# Mutating a nanobody against a CaMKII association-domain-like protein

The target is a protein from Zetaproteobacteria, annotated as containing a calcium/calmodulin-dependent protein kinase II (CaMKII) association domain. The sequence used here may be just one domain of it. The binding site spans a helical stretch, neighbouring strands and their loops.

Target sequence: MRYILLLVALFFSACTDLDKSQIDELLDQRNASISQKNIETYTDLLSQSYLDNAGHEAIKSMQHIFATFEKIEMVSRDRRIQINGKNHAICEQTYVLKVFSDNEWRKMVKREQLKFERENGHWKISSGL

Starting nanobody (VHH): QVQLQESGGGLVQPGGSLRLSCAASGSTLSDYDSGWYRQAPGKQRELVAAITIAGSANYADSVKGRFTISRDNAKNTVYLQMNSLKPEDTAVYYCTAFSLLEGKLYWGQGTQVTVSS

A model of the two together, with the target as the first chain:
């Protein structure tokens, strides 16, 4: 009984660590898609349910940013990821958006909360953009 | 929160000119990167022109040389001068203001431009 409970706890921790790693990678792909002005990759990170609702406004805002600025750098730090069961998660993080135009960089730093849902076996952003 | 109100739309003959104005209230446009979008019936909304806080402008290829975006911070207004208008320019024109600080794009209500003989 004691060894079975230890094995179950180890498997549960490994599953949660995998989910956190996948959400970390998703958010790194978001940062890269913004920095590379890749609207297709950025859009693919959103759940279809989000895109069918408020998510398409986030796409329009990102398209405007891509069209307005010569260079973009997106990074994030201080991620806190909480897995809420098999299909839901929340991340709080600080993002740093730098935009280059008129021979200078401008910077915005913001604390954001994003929610995630698993869609067809893949984590997707479901709100907070 | 900025509110945007477009004006200056209307009916014009091909080859004619119009000047659209976008007056802002509730905030100072000098803190915003602004733009103009348009949407023709049955088409997706497309960028026409963008202007940075510092005044640098970008244009869609379809309007380069004919349209000029400008800003007047003292009047809290963004303009779109449209010359050599074509029937293809017929659309609802929307003013935008992007707040880098908020990471948010604001939209006006739109003004109709119709180019027809």
């Amino acid at each position: 009984m004691r060894y079975i409970l230890l094995l179950v706890a180890l498997f549960f921790s490994a599953c949660t660590d995998l989910d956190k790693s996948q959400i970390d990678e998703l958010l790194d792909q978001r940062n890269a898609s913004i920095s590379q002005k890749n609207i297709e990759t950025y859009t693919d990170l959103l759940s279809q349910s989000y895109l069918d609702n408020a998510g398409h406004e986030a796409i329009k805002s990102m398209q405007h940013i891509f069209a307005t600025f010569e260079k973009i750098e997106m990074v994030s730090r201080d991620r806190r990821i909480q897995i809420n069961g098999k299909n839901h998660a929340i991340c709080e993080q600080t993002y740093v958006l730098k935009v280059f135009s008129d021979n200078e960089w401008r910077k915005m730093v913001k604390r954001e909360q994003l929610k995630f849902e698993r869609e067809n076996g893949h984590w997707k952003i479901s709100s907070g953009l | 929160q900025v509110q945007l109100q477009e004006s200056g739309g209307g009916l014009v003959q091909p080859g004619g000119s119009l000047r659209l104005s976008c007056a802002a209230s509730g905030s100072t446009l000098s803190d915003y990167d602004s733009g103009w979008y348009r949407q023709a019936p049955g088409k997706q909304r497309e960028l026409v022109a963008a202007i940075t806080i510092a005044g640098s402008a970008n244009y869609a290829d379809s309007v380069k040389g004919r349209f000029t975006i400008s800003r007047d911070n003292a009047k809290n207004t963004v303009y779109l001068q449209m010359n050599s208008l074509k029937p293809e320019d017929t659309a609802v024109y929307y003013c935008t203001a992007f707040s880098l600080l908020e990471g948010k794009l604001y939209w006006g209500q739109g003004t109709q431009v119709t180019v027809s003989s």

Residues are numbered sequentially along each chain, not by an antibody scheme. All the structures were predicted, and every statement about binding rests on a computed assessment of their interfaces, not on measurement.

In the starting model, the nanobody's framework residues Tyr37, Leu47 and Trp107 lay along the target's helical stretch, from Lys60 to Ala67. CDR1 and CDR3 reached across to the strands, while CDR2 met the loop carrying the target's Asp102. A script chose the mutations, and each candidate was built on and compared with the best design so far, called the working design.

## A54K

The first candidate carried A54K in CDR2, and the modelled interface improved. The nanobody's Ala54 had rested against the target's Asp102. Lysine kept that contact and extended to Glu104, lying against it and forming a salt bridge. A long, positively charged side chain suits this acidic patch, and the new charge pair probably explains the gain. The A54K variant became the working design.

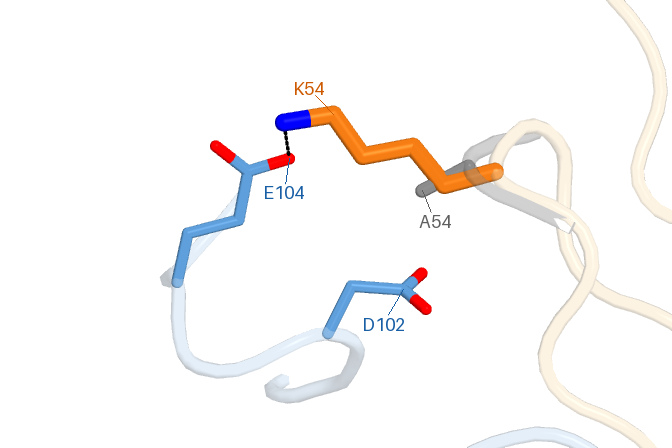
A54K beside the target's Asp102 and Glu104, with the old side chain in gray, the new one in orange and target residues in blue. In every panel, a dashed line is a polar contact in that particular model; a bond that most other predictions lack is treated as absent in the text.

## T52Y + S56L + F98W + L100E

With T52Y + S56L + F98W + L100E, predicted binding was sharply reduced, and the nanobody could not be placed reliably on the target. Its Thr52 and Ser56 had hydrogen-bonded to the target's Asp102. Phe98 had nestled against the target's His64, Ile65 and Phe69, and Leu100 against Val99, Arg106 and Met108.

The mutations replaced small polar groups with bulkier ones, enlarged an aromatic ring and put a charge on a largely hydrophobic contact. Any of these could have done harm, and their effects cannot be separated. The candidate was dropped.

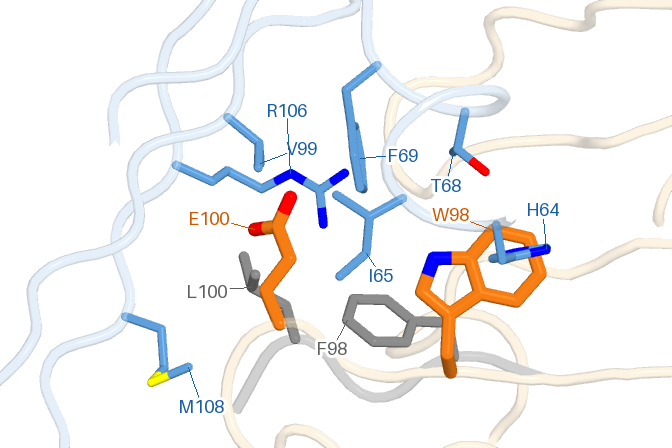
L100E and F98W laid onto the earlier design's pose, with the target's His64, Ile65, Thr68, Phe69, Val99, Arg106 and Met108.

## D33E

D33E, in CDR1, was predicted to impair binding. The nanobody's Asp33 had touched the target's Thr68 and Phe69, formed a salt bridge with Arg106 and made a backbone hydrogen bond to His64. Glutamate preserved the packing and the salt bridge, but the hydrogen bond disappeared. Elsewhere, the nanobody's Ile53 lost contact with Arg106, and its Leu100 with Met108.

Since the charge was the same, the extra methylene may have nudged the surrounding loops out of place. Asp33 stayed.

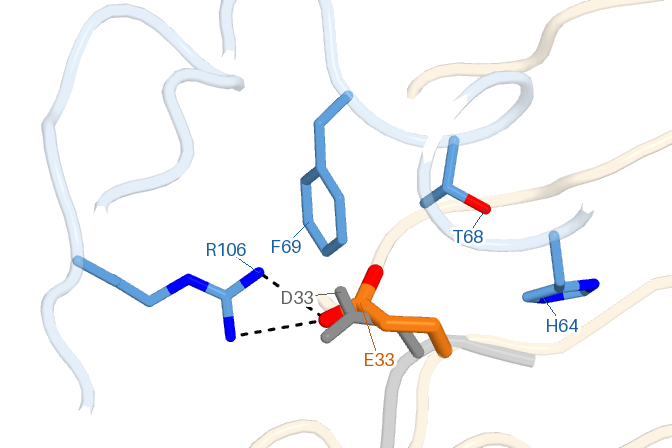
D33E with the target's His64, Thr68, Phe69 and Arg106.

## I53Q

Predicted binding was essentially unchanged by I53Q. Isoleucine at this CDR2 position had leaned on the target's Arg106, and glutamine did likewise while adding a hydrogen bond to it. However, the nanobody's Phe98 lost touch with Phe69, and its Glu102 lost a backbone hydrogen bond to the target's Lys110. The gain and losses may have cancelled, and the mutation was not carried forward.

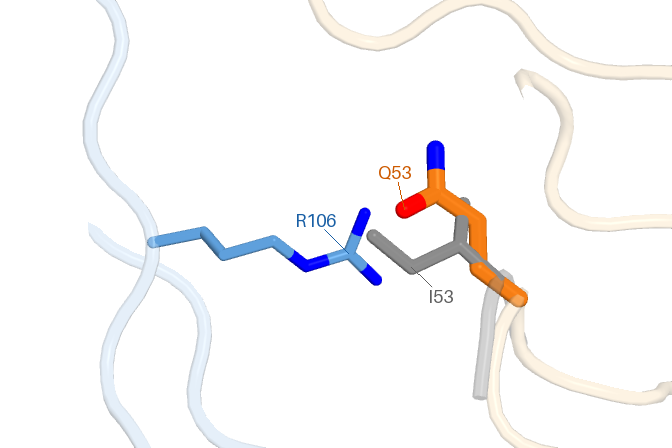
I53Q next to the target's Arg106.

## S56N

The modelled interface deteriorated with S56N. Both serine and asparagine at this CDR2 position hydrogen-bonded to the target's Asp102, so the contacts do not explain the decline. The working design kept Ser56.

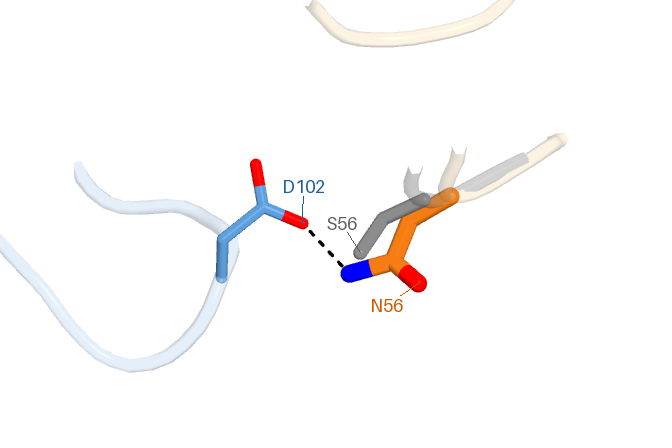
S56N and the target's Asp102.

## E102Y

E102Y, in the nanobody's CDR3, reduced predicted binding. Glutamate and tyrosine made the same backbone hydrogen bond to the target's Lys110. Removing a negative charge near that lysine might have cost some attraction, though no lost contact shows this. Glu102 was retained.

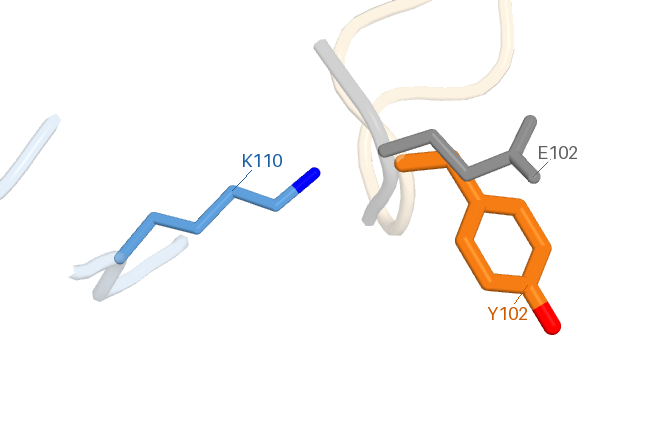
The nanobody's E102Y with the target's Lys110.

## L105A

Shortening a CDR3 side chain with L105A was predicted to improve binding. Leu105 had lain against the target's Ser61 and His64, whereas alanine reached only Ser61. The nanobody's Phe98 also lost contact with His64.

Other nanobody residues made up ground. Tyr37 gained a hydrogen bond to the backbone of His64, Thr96 came against that histidine, and Arg45 settled against the target's Lys60. The smaller side chain may have let the helix sit differently against the framework. L105A joined A54K in the working design.

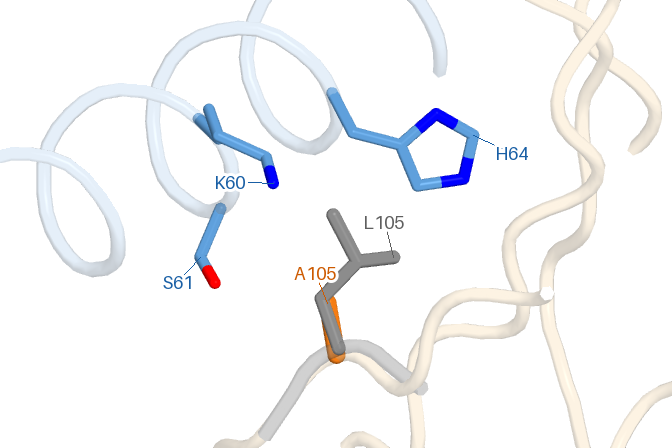
L105A with the target's Lys60, Ser61 and His64.

## F98Y

F98Y left predicted binding about where it was. The nanobody's Phe98 now touched the target's Ile65 and Phe69, and tyrosine touched the same residues. The ring appears to supply what this hydrophobic patch needs, with the hydroxyl tolerated but finding no new partner. Phenylalanine remained.

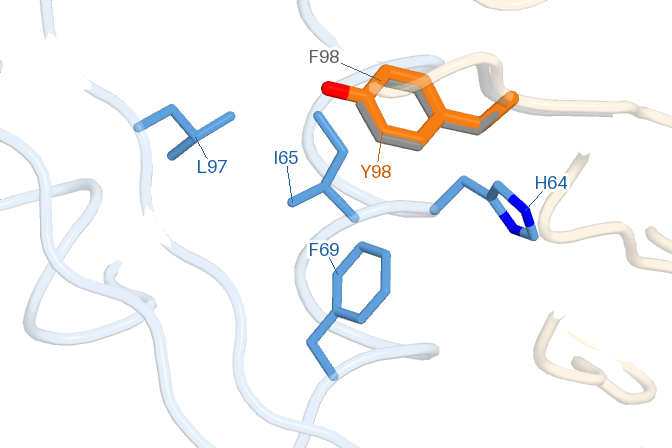
F98Y with the target's His64, Ile65, Phe69 and Leu97.

## D33I + S34M + T96V + G103P

The modelled interface deteriorated severely under D33I + S34M + T96V + G103P, leaving no trustworthy binding pose. In the working design, Asp33 had supplied the salt bridge to the target's Arg106. The nanobody's Thr96 had rested on the target's His64, while Ser34 only grazed His64 and Gly103 only grazed Met108.

Isoleucine cannot form that salt bridge, and proline in place of glycine could distort CDR3. Both are plausible causes, but neither was tested alone. None of the mutations was kept.

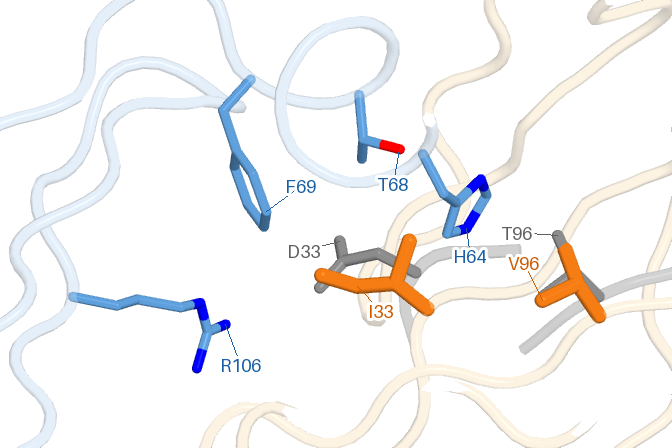
D33I and T96V with the target's His64, Thr68, Phe69 and Arg106.

## D33Y + S56K + N58Y + A105H

D33Y + S56K + N58Y + A105H was predicted to impair binding greatly. The nanobody's Tyr33 kept the contacts with the target's His64, Thr68 and Phe69 but gave up the salt bridge to Arg106. In CDR2, Lys56 traded serine's hydrogen bond to Asp102 for a salt bridge with the target's Glu70. Tyr58 also bonded to Glu70, replacing asparagine's hydrogen bonds to the backbone of Ala67 and Thr68. His105 reached beyond Ser61 to His64 and Ile65.

Meanwhile, the nanobody's Lys54 gained a backbone hydrogen bond to Asp102 but came close to the like-charged Arg106. Its Ala50 and Ile53 lost contact with Thr68 and Arg106, respectively. Poorer charge pairing around Arg106 may have outweighed the new contacts, although no single mutation can be blamed. The working design stood.

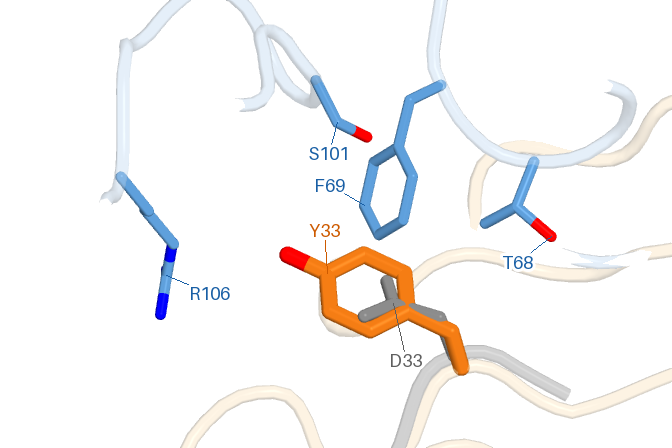
D33Y with the target's Thr68, Phe69, Ser101 and Arg106.

## D33E, with Ala105 present

D33E was tried again, now alongside Ala105, and predicted binding was reduced. This time glutamate retained all of aspartate's contacts, including the backbone hydrogen bond to the target's His64. The losses were in CDR2, where Ala50 no longer touched the target's Thr68 and Asn58 no longer bonded to its backbone.

In both backgrounds, lengthening residue 33 cost contacts elsewhere, which suggests that its reach matters as well as its charge. Asp33 was kept again.

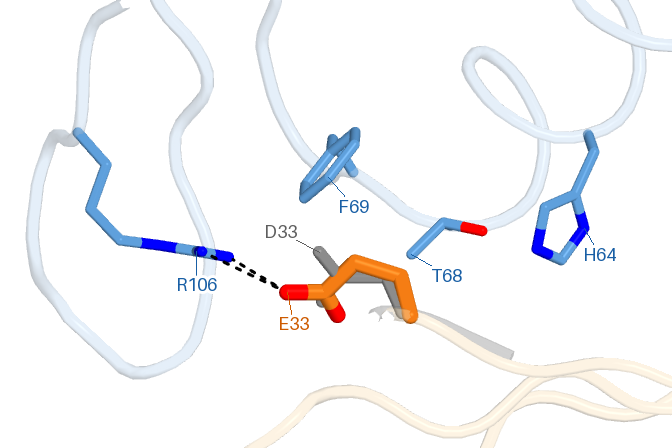
D33E alongside the target's His64, Thr68, Phe69 and Arg106.

## S34P + I53R + G103N + A105L

Predicted binding improved with S34P + I53R + G103N + A105L. The nanobody's Arg53 still lay against the target's Arg106, as isoleucine had, and formed a salt bridge with Glu104 that may have offset the nearness of like charges. Where Gly103 had only brushed the target's Met108, asparagine settled against it and hydrogen-bonded to Tyr95. Pro34, like serine, made only glancing contact with His64.

Restoring Leu105 brought back its contact with His64. The nanobody's Phe98 returned to that histidine too, and Lys54 lay against Glu104. In exchange, Thr96 left His64, Arg45 no longer pressed against Lys60, and Asn58 lost its bond to the Thr68 backbone.

The added contacts with the target's strands offer a likely explanation, but the credit belongs to the set. Leucine's return does not show that it beats alanine, which had won when tested alone. This candidate became the working design.

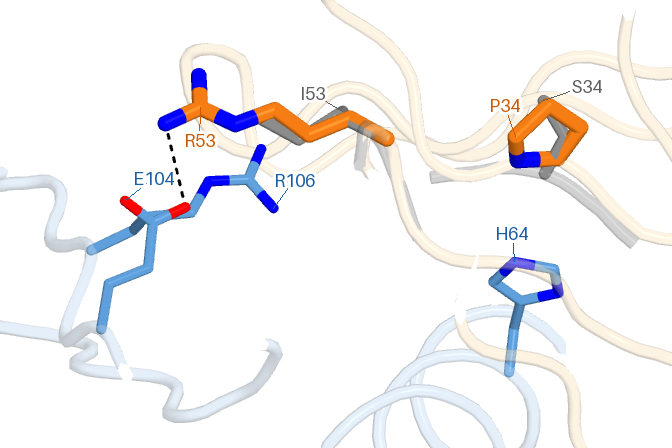
I53R and S34P with the target's His64, Glu104 and Arg106.

## P34A

When P34A was introduced, the modelled interface deteriorated. Alanine, like proline, scarcely reached the target's His64. Yet the nanobody's Asp33 lost its backbone hydrogen bond to His64, Tyr37 lost its packing against that residue, and Lys54 no longer lay against Glu104. Only Leu105 gained a contact, with the target's Lys60.

Proline restricts the backbone, so in this background it may help by positioning its neighbours, especially Asp33. It stayed in the working design.

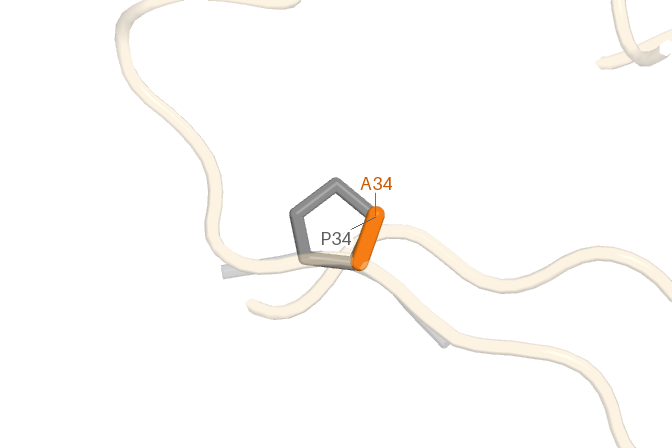
P34A, with no target residue close enough to be drawn.

## S56K

S56K made no appreciable difference to predicted binding. Serine's hydrogen bond to the target's Asp102 gave way to a lysine salt bridge with Glu70, while the nanobody's Lys54 lost its packing against Glu104. This looks like an even trade. It also suggests that S56K was not the main problem in the earlier combination containing it, though the background differed. Ser56 was retained.

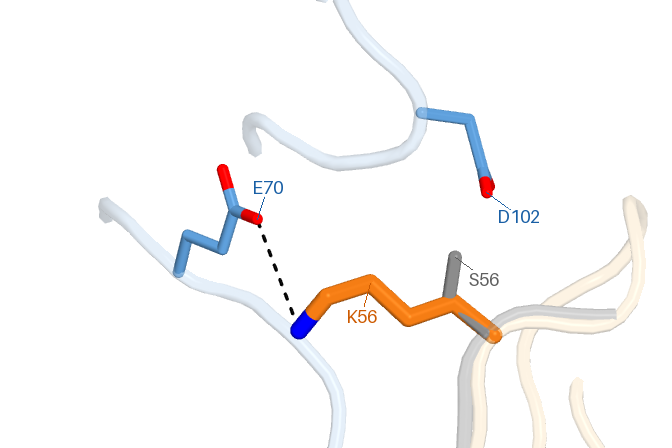
S56K with the target's Glu70 and Asp102.

## D33A + T52Y + K54N + L105H

A large fall in predicted binding followed D33A + T52Y + K54N + L105H, and the model offered no dependable pose. The mutations removed the charges that paired the nanobody's Asp33 with the target's Arg106 and its Lys54 with Glu104. They also replaced Thr52, a hydrogen-bond partner of Asp102, and Leu105, which had rested on Ser61 and His64. Losing both salt bridges could well have been costly, but the individual effects are unknown. The candidate was set aside.

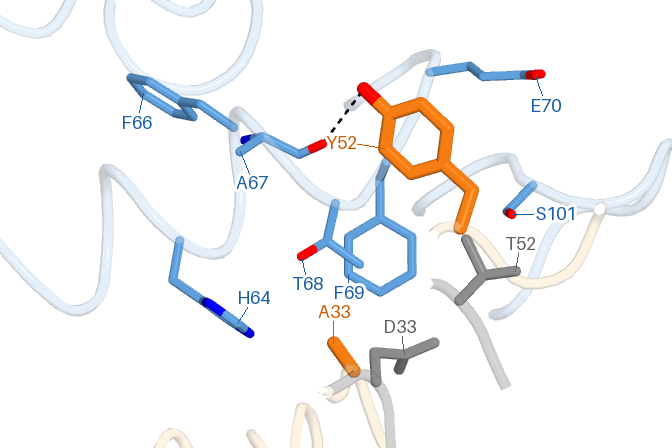
T52Y and D33A with the target's His64, Phe66, Ala67, Thr68, Phe69, Glu70 and Ser101.

## The final design

The best design overall came from the S34P + I53R + G103N + A105L candidate. With Leu105 restored, it differed from the start by S34P + I53R + A54K + G103N. Its predicted binding was far better than the starting nanobody's, and its interface was modelled with confidence.

Final sequence: QVQLQESGGGLVQPGGSLRLSCAASGSTLSDYDPGWYRQAPGKQRELVAAITRKGSANYADSVKGRFTISRDNAKNTVYLQMNSLKPEDTAVYYCTAFSLLENKLYWGQGTQVTVSS

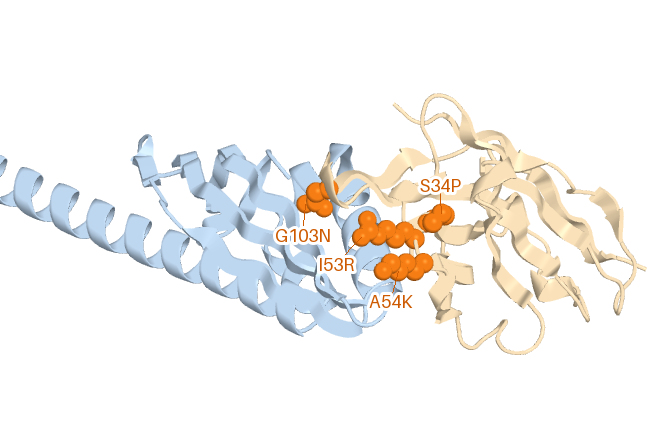
The whole final complex, with the target in pale blue, the nanobody in pale orange and the side chains that differ from the start as orange spheres.

## What this target wants from a binder

The predictions favor complementary charges around the target's Asp102, Glu104 and Arg106. On the nanobody, that means a short acidic Asp33 facing Arg106 and a basic Lys54 reaching Glu104. Arg53 reached Glu104 too, although its benefit was never isolated. Small hydroxyl side chains at 52 and 56 served Asp102, with lysine a neutral alternative at 56.

Hydrophobic contacts carried much of the remaining modelled interface. An aromatic ring at nanobody position 98 covered the target's Ile65 and Phe69, Leu100 lay across the strands, and Tyr37, Leu47 and Trp107 lined the helix. The best design also had Asn103 bonding to the target's Tyr95, and proline was preferred to alanine at 34. Both alanine and leucine at 105 featured in improved designs.

The predictions argue against lengthening Asp33, putting asparagine at 56 or replacing the nanobody's Glu102 with tyrosine. They also caution against changing several established contacts at once: every combination that removed the charge at 33 or put tyrosine at 52 fared far worse, although neither change was tested alone.